# Editing a minibinder against catalase

Catalase target sequence: MKLTNFWGHFCTIHIHKARVMKNCFRVGLIKQGLLHDLSKYSLEEFLPGVLYYQGNRSPNAAEREDKGFSKAWLHHKGRNKHHYEYWIDFTTDMSKGLVGHKMPLKYVIEMMMDRIAASKTYKGKNYTDASPWEYYIHSKNYMVIAPETRKLLEKLLLMLKNEGEKKTFFYIRHLLKKGDY

Starting binder sequence: DDIDLRRKAFKIADKELKKREKNLIKRLSKYTKDKKLVKKLVKKGFKKIPKFYKKQKKVVLKEN

Co-folded model of the target and the binder:
Amino acid sequence: MKLTNFWGHFCTIHIHKARVMKNCFRVGLIKQGLLHDLSKYSLEEFLPGVLYYQGNRSPNAAEREDKGFSKAWLHHKGRNKHHYEYWIDFTTDMSKGLVGHKMPLKYVIEMMMDRIAASKTYKGKNYTDASPWEYYIHSKNYMVIAPETRKLLEKLLLMLKNEGEKKTFFYIRHLLKKGDY
Amino acid sequence: DDIDLRRKAFKIADKELKKREKNLIKRLSKYTKDKKLVKKLVKKGFKKIPKFYKKQKKVVLKEN
């Protein structure tokens, strides 16, 4: 086990988690912000994160290249309600295949905070308030996500793009007081 | 009360972090011969987590 990989991975998950927590705090999601991504400290996610540490891209991608799939990613999405993949299920209508169940509002918001933080990390100085929308557009066709959840996510991402972070987070604080969508 | 709920959330987070630290040390030690180094590194890393959040904690616990 390389010492530099250990510290590199530890710092990477720590910094990302802190960025998401900061966003969550701004909209009043205190507990969720504090508990965001704690599964990354599990052996199942932390050990592959160290062994496949790249510094400049996800260790899950490197694990997938080596093993054909990422056990760390499978563990992560199965334990984190802020990922839409957590809410994928069957239906009684066999013609529909797998479908997304409606995500609770607080987890849709945590998902959005996570996406903003990741976009800021990925884009660095090139980040704009349009960046999370642009990423969504590139990925939307393979997202198995409930129609109601997709509509809300798109509304919030477009609000971020068109009106900026301050107004969007203010709206989100009021939306969270209602608790439904 | 919102302040009491926020204080409770920080207490819960502290307990969860201590639990994760302990479990990670225990399980990672099975994958290395240098068990003292693993324990030292994990403890050092987890000790830093509250320091990173210190400023934000003061802000959210002072809101009315």
């Amino acid at each position: 086990m390389k010492l530099t990989n250990f510290w590199g991975h530890f710092c990477t998950i720590h910094i990302h988690k802190a960025r998401v927590m900061k966003n969550c705090f701004r909209v009043g999601l205190i507990k969720q912000g504090l508990l965001h991504d704690l599964s990354k400290y599990s052996l199942e996610e932390f050990l592959p994160g160290v062994l496949y540490y790249q510094g400049n891209r996800s260790p899950n991608a490197a694990e997938r290249e080596d093993k054909g799939f990422s056990k760390a990613w499978l563990h992560h999405k199965g334990r984190n309600k802020h990922h839409y993949e957590y809410w994928i299920d069957f239906t009684t209508d066999m013609s529909k295949g797998l479908v997304g169940h409606k995500m609770p509002l607080k987890y849709v918001i945590e998902m959005m905070m996570d996406r903003i933080a990741a976009s800021k990390t990925y884009k660095g100085k090139n980040y704009t308030d349009a960046s999370p929308w642009e990423y969504y557009i590139h990925s939307k066709n393979y997202m198995v996500i409930a129609p109601e959840t997709r509509k809300l996510l798109e509304k919030l991402l477009l609000m971020l793009k068109n009106e900026g972070e301050k107004k969007t987070f203010f709206y989100i604080r009021h939306l969270l007081k209602k608790g439904d969508y | 009360d919102d302040i009491d709920l926020r204080r409770k959330a920080f207490k819960i987070a502290d307990k969860e972090l201590k639990k994760r630290e302990k479990n990670l040390i225990k399980r990672l030690s099975k994958y290395t011969k240098d068990k003292k180094l693993v324990k030292k590194l994990v403890k050092k890393g987890f000790k830093k987590i509250p320091k990173f959040y210190k400023k934000q904690k003061k802000v959210v616990l002072k809101e009315n």

All structures and binding outcomes here are computer predictions, not measurements.

## Design 1

In the binder, F10 touches target F25, I30 and L34, A13 meets target L34, and L28 rests against target L43 and F46. What do F10I, A13I and L28Y do to predicted affinity?

Result: They lower it sharply. No reliable bound arrangement emerges, so contacts cannot show which edit is responsible.

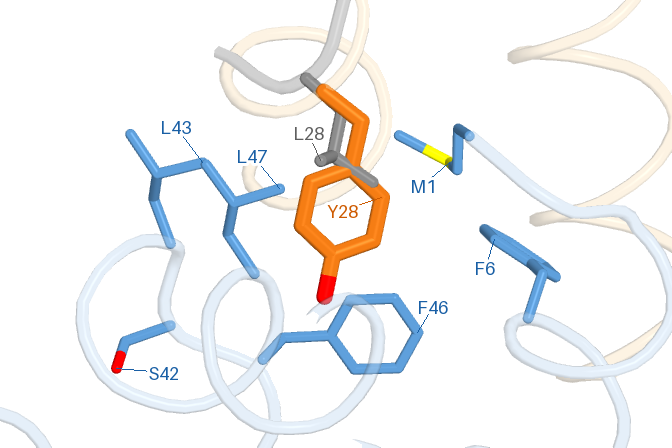
L28Y, overlaid on the earlier pose near target L43, F46 and L47, with the old side chain gray, the new one orange and target residues blue. These views use one predicted model apiece and draw its polar contacts as dashes; only those that persist from model to model count as bonds in the text.

## Design 2

Binder R27 touches target L43 and forms a salt bridge with target E44, while binder G45 grazes target W7 and F10. Is predicted binding worse or better with R27A and G45S?

Result: Far worse. S45 meets target F10 and A27 still touches target L43, but the salt bridge is gone. Losing it may hurt, as may placing a hydroxyl among aromatic rings.

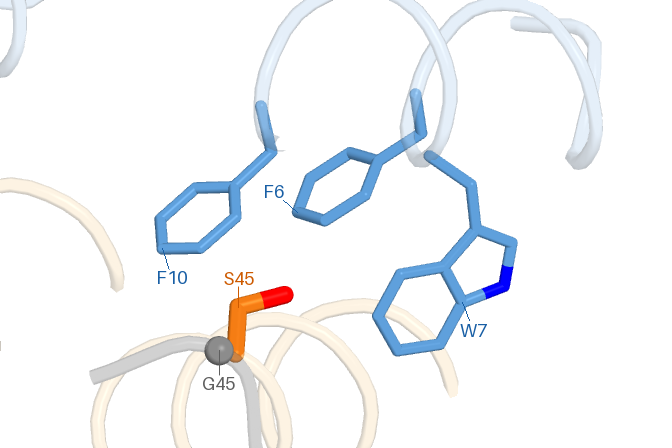
G45S beside target F6, W7 and F10.

## Design 3

Binder L41 lies against target L3 and F6, and binder V60 against target F25 and I30. How is the computed favourability of binding affected by L41M and V60M?

Result: It is essentially unaffected, and the starting binder stays. Both methionines keep the old contacts, and M41 adds target W7, suggesting that both sites tolerate a flexible hydrophobic chain.

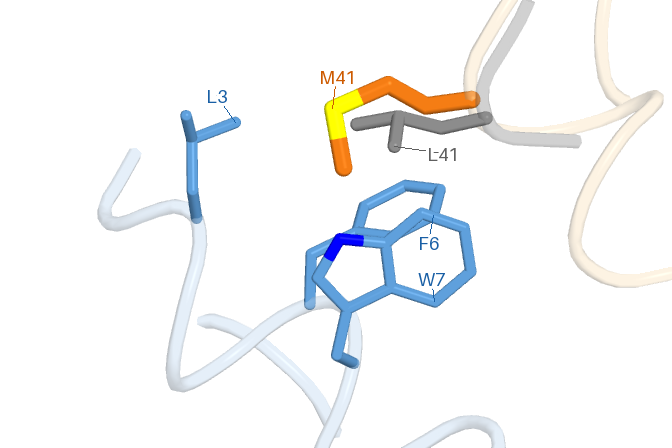
L41M with target L3, F6 and W7.

## Design 4

On the binder's first helix, F10 covers target F25, I30 and L34, and L24 touches target F46. What do F10L and L24R do to predicted affinity?

Result: They lower it greatly, and the binder cannot be placed with confidence. Leucine may underfill the ring's space, or arginine may bring charge onto an oily surface.

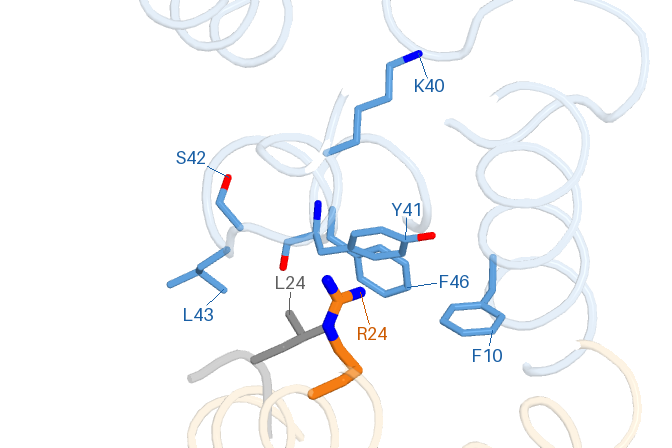
L24R near target Y41, L43 and F46.

## Design 5

Binder R20 touches target L38 and hydrogen-bonds to its backbone. On the second helix, F52 meets target H14 and A18. Is predicted binding worse or better with R20Y and F52H?

Result: Better, and both edits carry forward. Y20 spreads across target L38, S39, Y41 and S42, while H52 hydrogen-bonds to target H14. Either the broad ring contact or the new polar pairing could explain the gain.

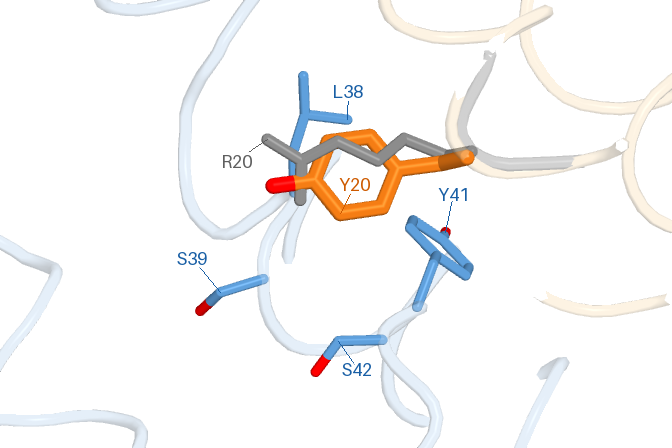
R20Y beside target L38, S39, Y41 and S42.

## Design 6

In the best design so far, L28 touches target L43, F46 and L47, and L41 touches target L3, F6 and W7. The binder's own F46 meets target F10 and Y41. How is the computed favourability of binding affected by L28F, L41F and F46L?

Result: It goes down steeply, leaving no trustworthy pose to inspect. All three positions stay hydrophobic, so shape probably matters too.

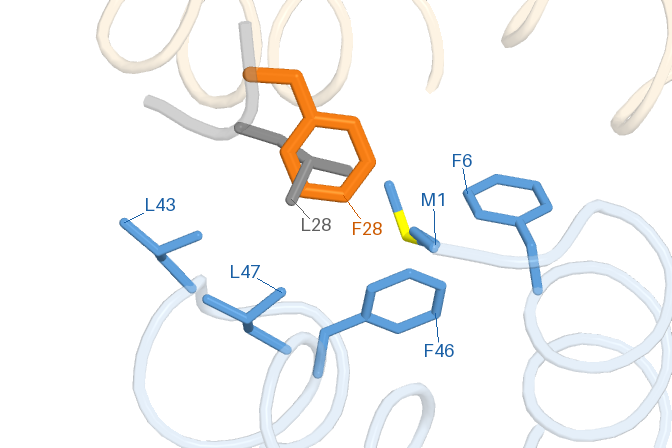
L28F near target L43, F46 and L47.

## Design 7

Binder K44 leans on target W7, and neighbouring G45 skims target W7 and F10. What do K44E and G45M do to predicted affinity?

Result: They lower it sharply. The binder shifts, and neither new residue holds a lasting target contact. Glutamate may suit the tryptophan ring less well than lysine does, though the edits are not tested separately.

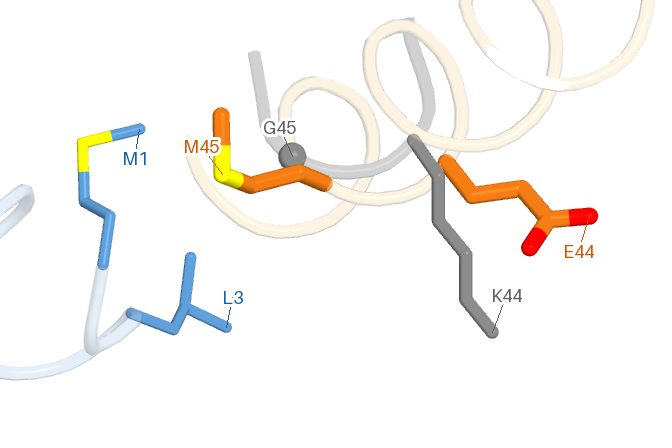
K44E and G45M near target M1 and L3, with the old binder overlaid on the new pose.

## Design 8

D1, at the binder's tip, brushes target G28, and binder V60 sits against target F25 and I30. Is predicted binding worse or better with D1F and V60W?

Result: Much worse. F1 finds no stable partner. W60 keeps target F25, but both it and binder F10 lose target I30, suggesting that tryptophan is too bulky here.

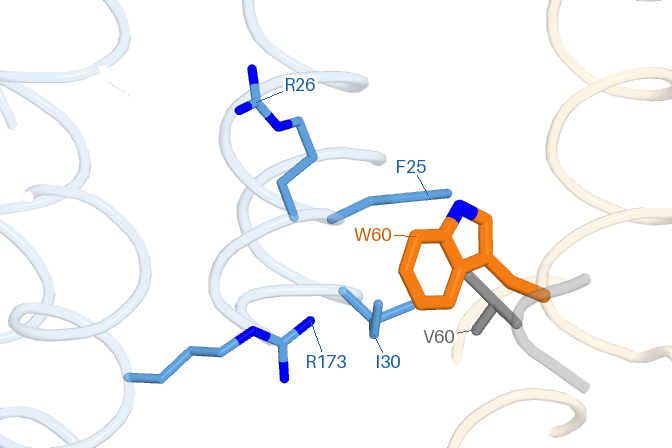
V60W with target F25, R26, I30 and R173.

## Design 9

Binder L5 has no consistent target contact, R6 touches target I30, and K48 only just reaches target H14. How is the computed favourability of binding affected by L5R, R6N and K48I?

Result: It goes up, and all three edits are kept. I48 settles against target H14, N6 retains target I30, and R5 has no steady partner. A nonpolar surface against the histidine ring plausibly helps, but the other edits may contribute.

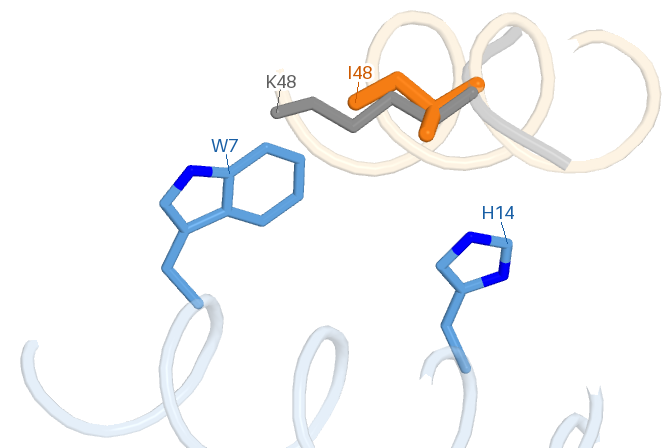
K48I beside target W7 and H14.

## Design 10

Binder F10 still spans target F25, I30 and L34, and binder L24 meets target F46. What do F10A and L24I do to predicted affinity?

Result: They lower it greatly. I24 adds target L43, but A10 merely grazes target L34, and binder A13 and E16 lose target L34 and L35 respectively. Removing the ring probably loosens this stretch of helix.

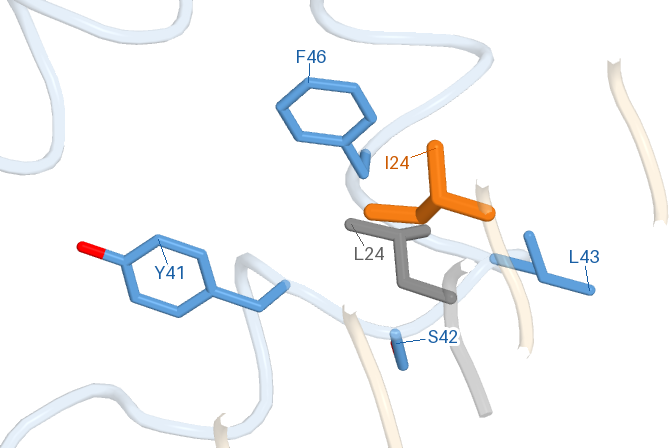
L24I near target Y41, S42, L43 and F46.

## Design 11

Binder Y20 covers target L38, S39, Y41 and S42, R27 meets target L43 and pairs with target E44, and L28 touches target M1, L43, F46 and L47. Is predicted binding worse or better with Y20F, R27W and L28F?

Result: Far worse. W27 and F28 find hydrophobic partners, including target M1, but the salt bridge disappears, F20 loses target S39, and binder F10 loses target F25 and I30. The added bulk may pry the first helix away.

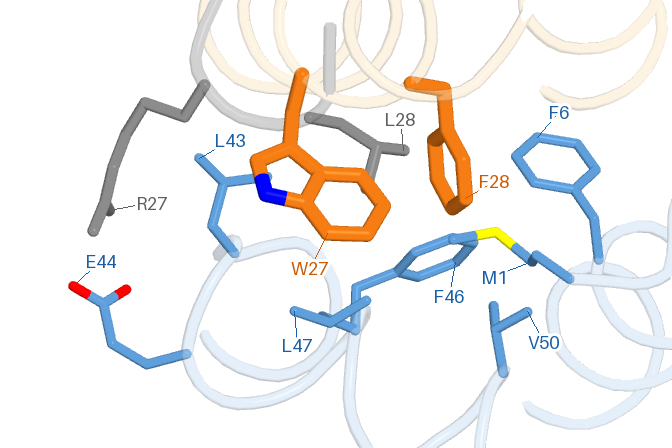
R27W and L28F among target M1, L43, E44, F46 and L47.

## Design 12

Binder R5 lacks a steady partner, H52 hydrogen-bonds to target H14 and touches target A18, and Q56 rests on target F25. How is the computed favourability of binding affected by R5L, H52F and Q56E?

Result: It goes down steeply. E56 forms a salt bridge with target R26, but the binder shifts, F52 loses target H14, and binder F10 loses target L34. The new charge pair apparently cannot repay the disruption.

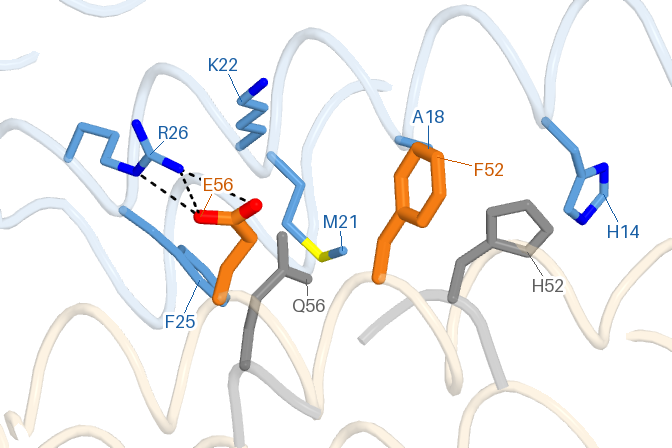
H52F and Q56E with target H14, A18, F25 and R26.

## Design 13

Binder Y20 lies over target L38, S39, Y41 and S42, and binder I49 meets target F10, H14 and Y41. What do Y20R and I49M do to predicted affinity?

Result: They lower it. R20 regains the backbone hydrogen bond to target L38 but covers less surface. M49 trades target F10 and Y41 for target K17, and binder H52 loses its hydrogen bond. Branched isoleucine may fit these rings better.

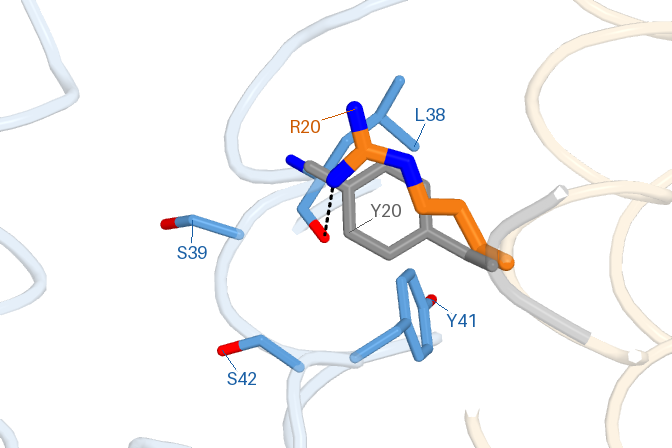
Y20R beside target L38, S39, Y41 and S42.

## Design 14

Binder Y20 covers that same patch, L24 touches target F46, and G45 brushes target W7 and F10. Is predicted binding worse or better with Y20T, L24F and G45W?

Result: Much worse. W45 reaches target F6, W7 and F10, and F24 adds target Y41. However, T20 keeps only target Y41, and binder L28 loses target F46 and L47. The large rings may crowd out existing packing.

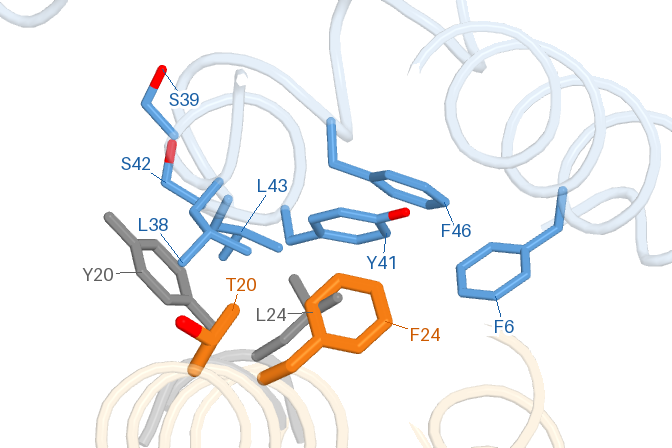
Y20T and L24F near target L38, Y41, S42 and F46.

## Design 15

In the binder's second helix, G45 only skims target W7 and F10, and P50 makes no lasting target contact. How is the computed favourability of binding affected by G45M and P50A?

Result: It goes up, and both edits carry forward. M45 nestles among target F6, W7, F10, Y41 and F46, and binder Y53 gains a hydrogen bond to target K17. Filling this space may help, as may replacing two residues that destabilise helices. G45M also appears in design 7, which casts suspicion on K44E there.

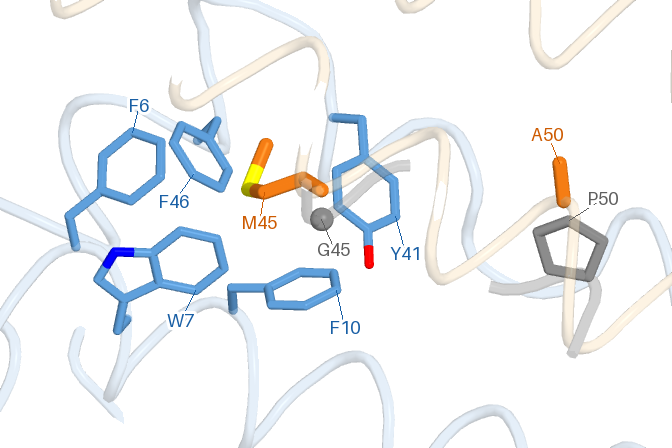
G45M and P50A with target F6, W7, F10, Y41 and F46.

## Design 16

In the best design so far, M45 fills that aromatic cluster, and Y20 covers target L38, S39, Y41 and S42. What do Y20R and M45A do to predicted affinity?

Result: They leave it about unchanged and are not adopted. R20 makes only glancing contact, and A45 keeps just target F10, so contacts do not explain the tie. The preceding gain may owe more to a steadier helix than to methionine's reach.

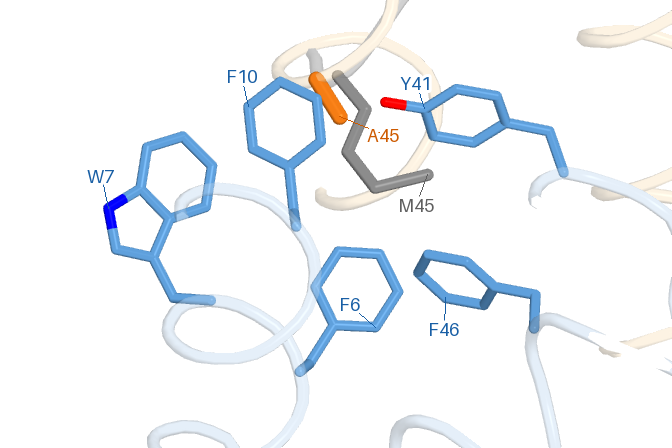
M45A beside target F6, W7, F10, Y41 and F46.

## What this target wants

Design 15 is the overall best, with far better predicted binding than the start. It carries L5R, R6N, R20Y, G45M, K48I, P50A and F52H.

Final sequence: DDIDRNRKAFKIADKELKKYEKNLIKRLSKYTKDKKLVKKLVKKMFKIIAKHYKKQKKVVLKEN

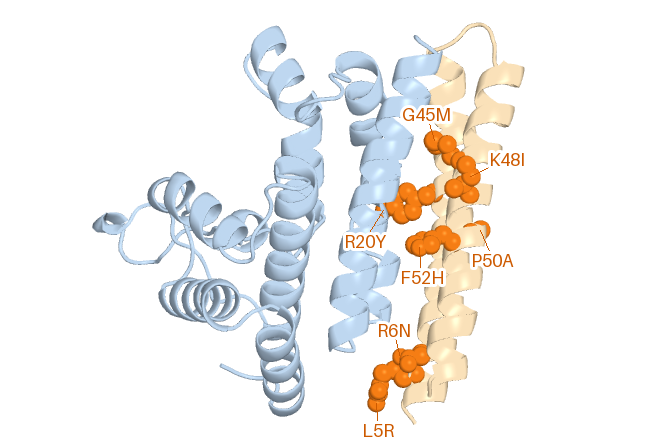
The whole final complex, with the target pale blue, the binder pale orange and side chains that differ from the start as orange spheres.

The predictions favour two helices presenting well-fitted, mostly hydrophobic faces. On the first, they favour F10 against target I30 and L34, leucines at 24 and 28 against target F46, and R27 paired with target E44. Every design altering these fares much worse, though always with other edits present. Tyrosine suits position 20, but arginine can be tolerated.

On the second helix, they favour leucine or methionine at 41, K44 against target W7, isoleucines at 48 and 49 near target F10, and H52 beside target H14. Binder Y53, never edited, meets target K17, M21 and L34. Methionine or alanine suits position 45, alongside alanine at 50, and valine or methionine suits 60.

The predictions argue against shrinking binder F10, putting a charge at 24 or an acid at 44, and adding large rings at 24, 27, 28, 45 or 60. These cautions all come from combined edits, in which new contacts often arrive at the cost of established ones.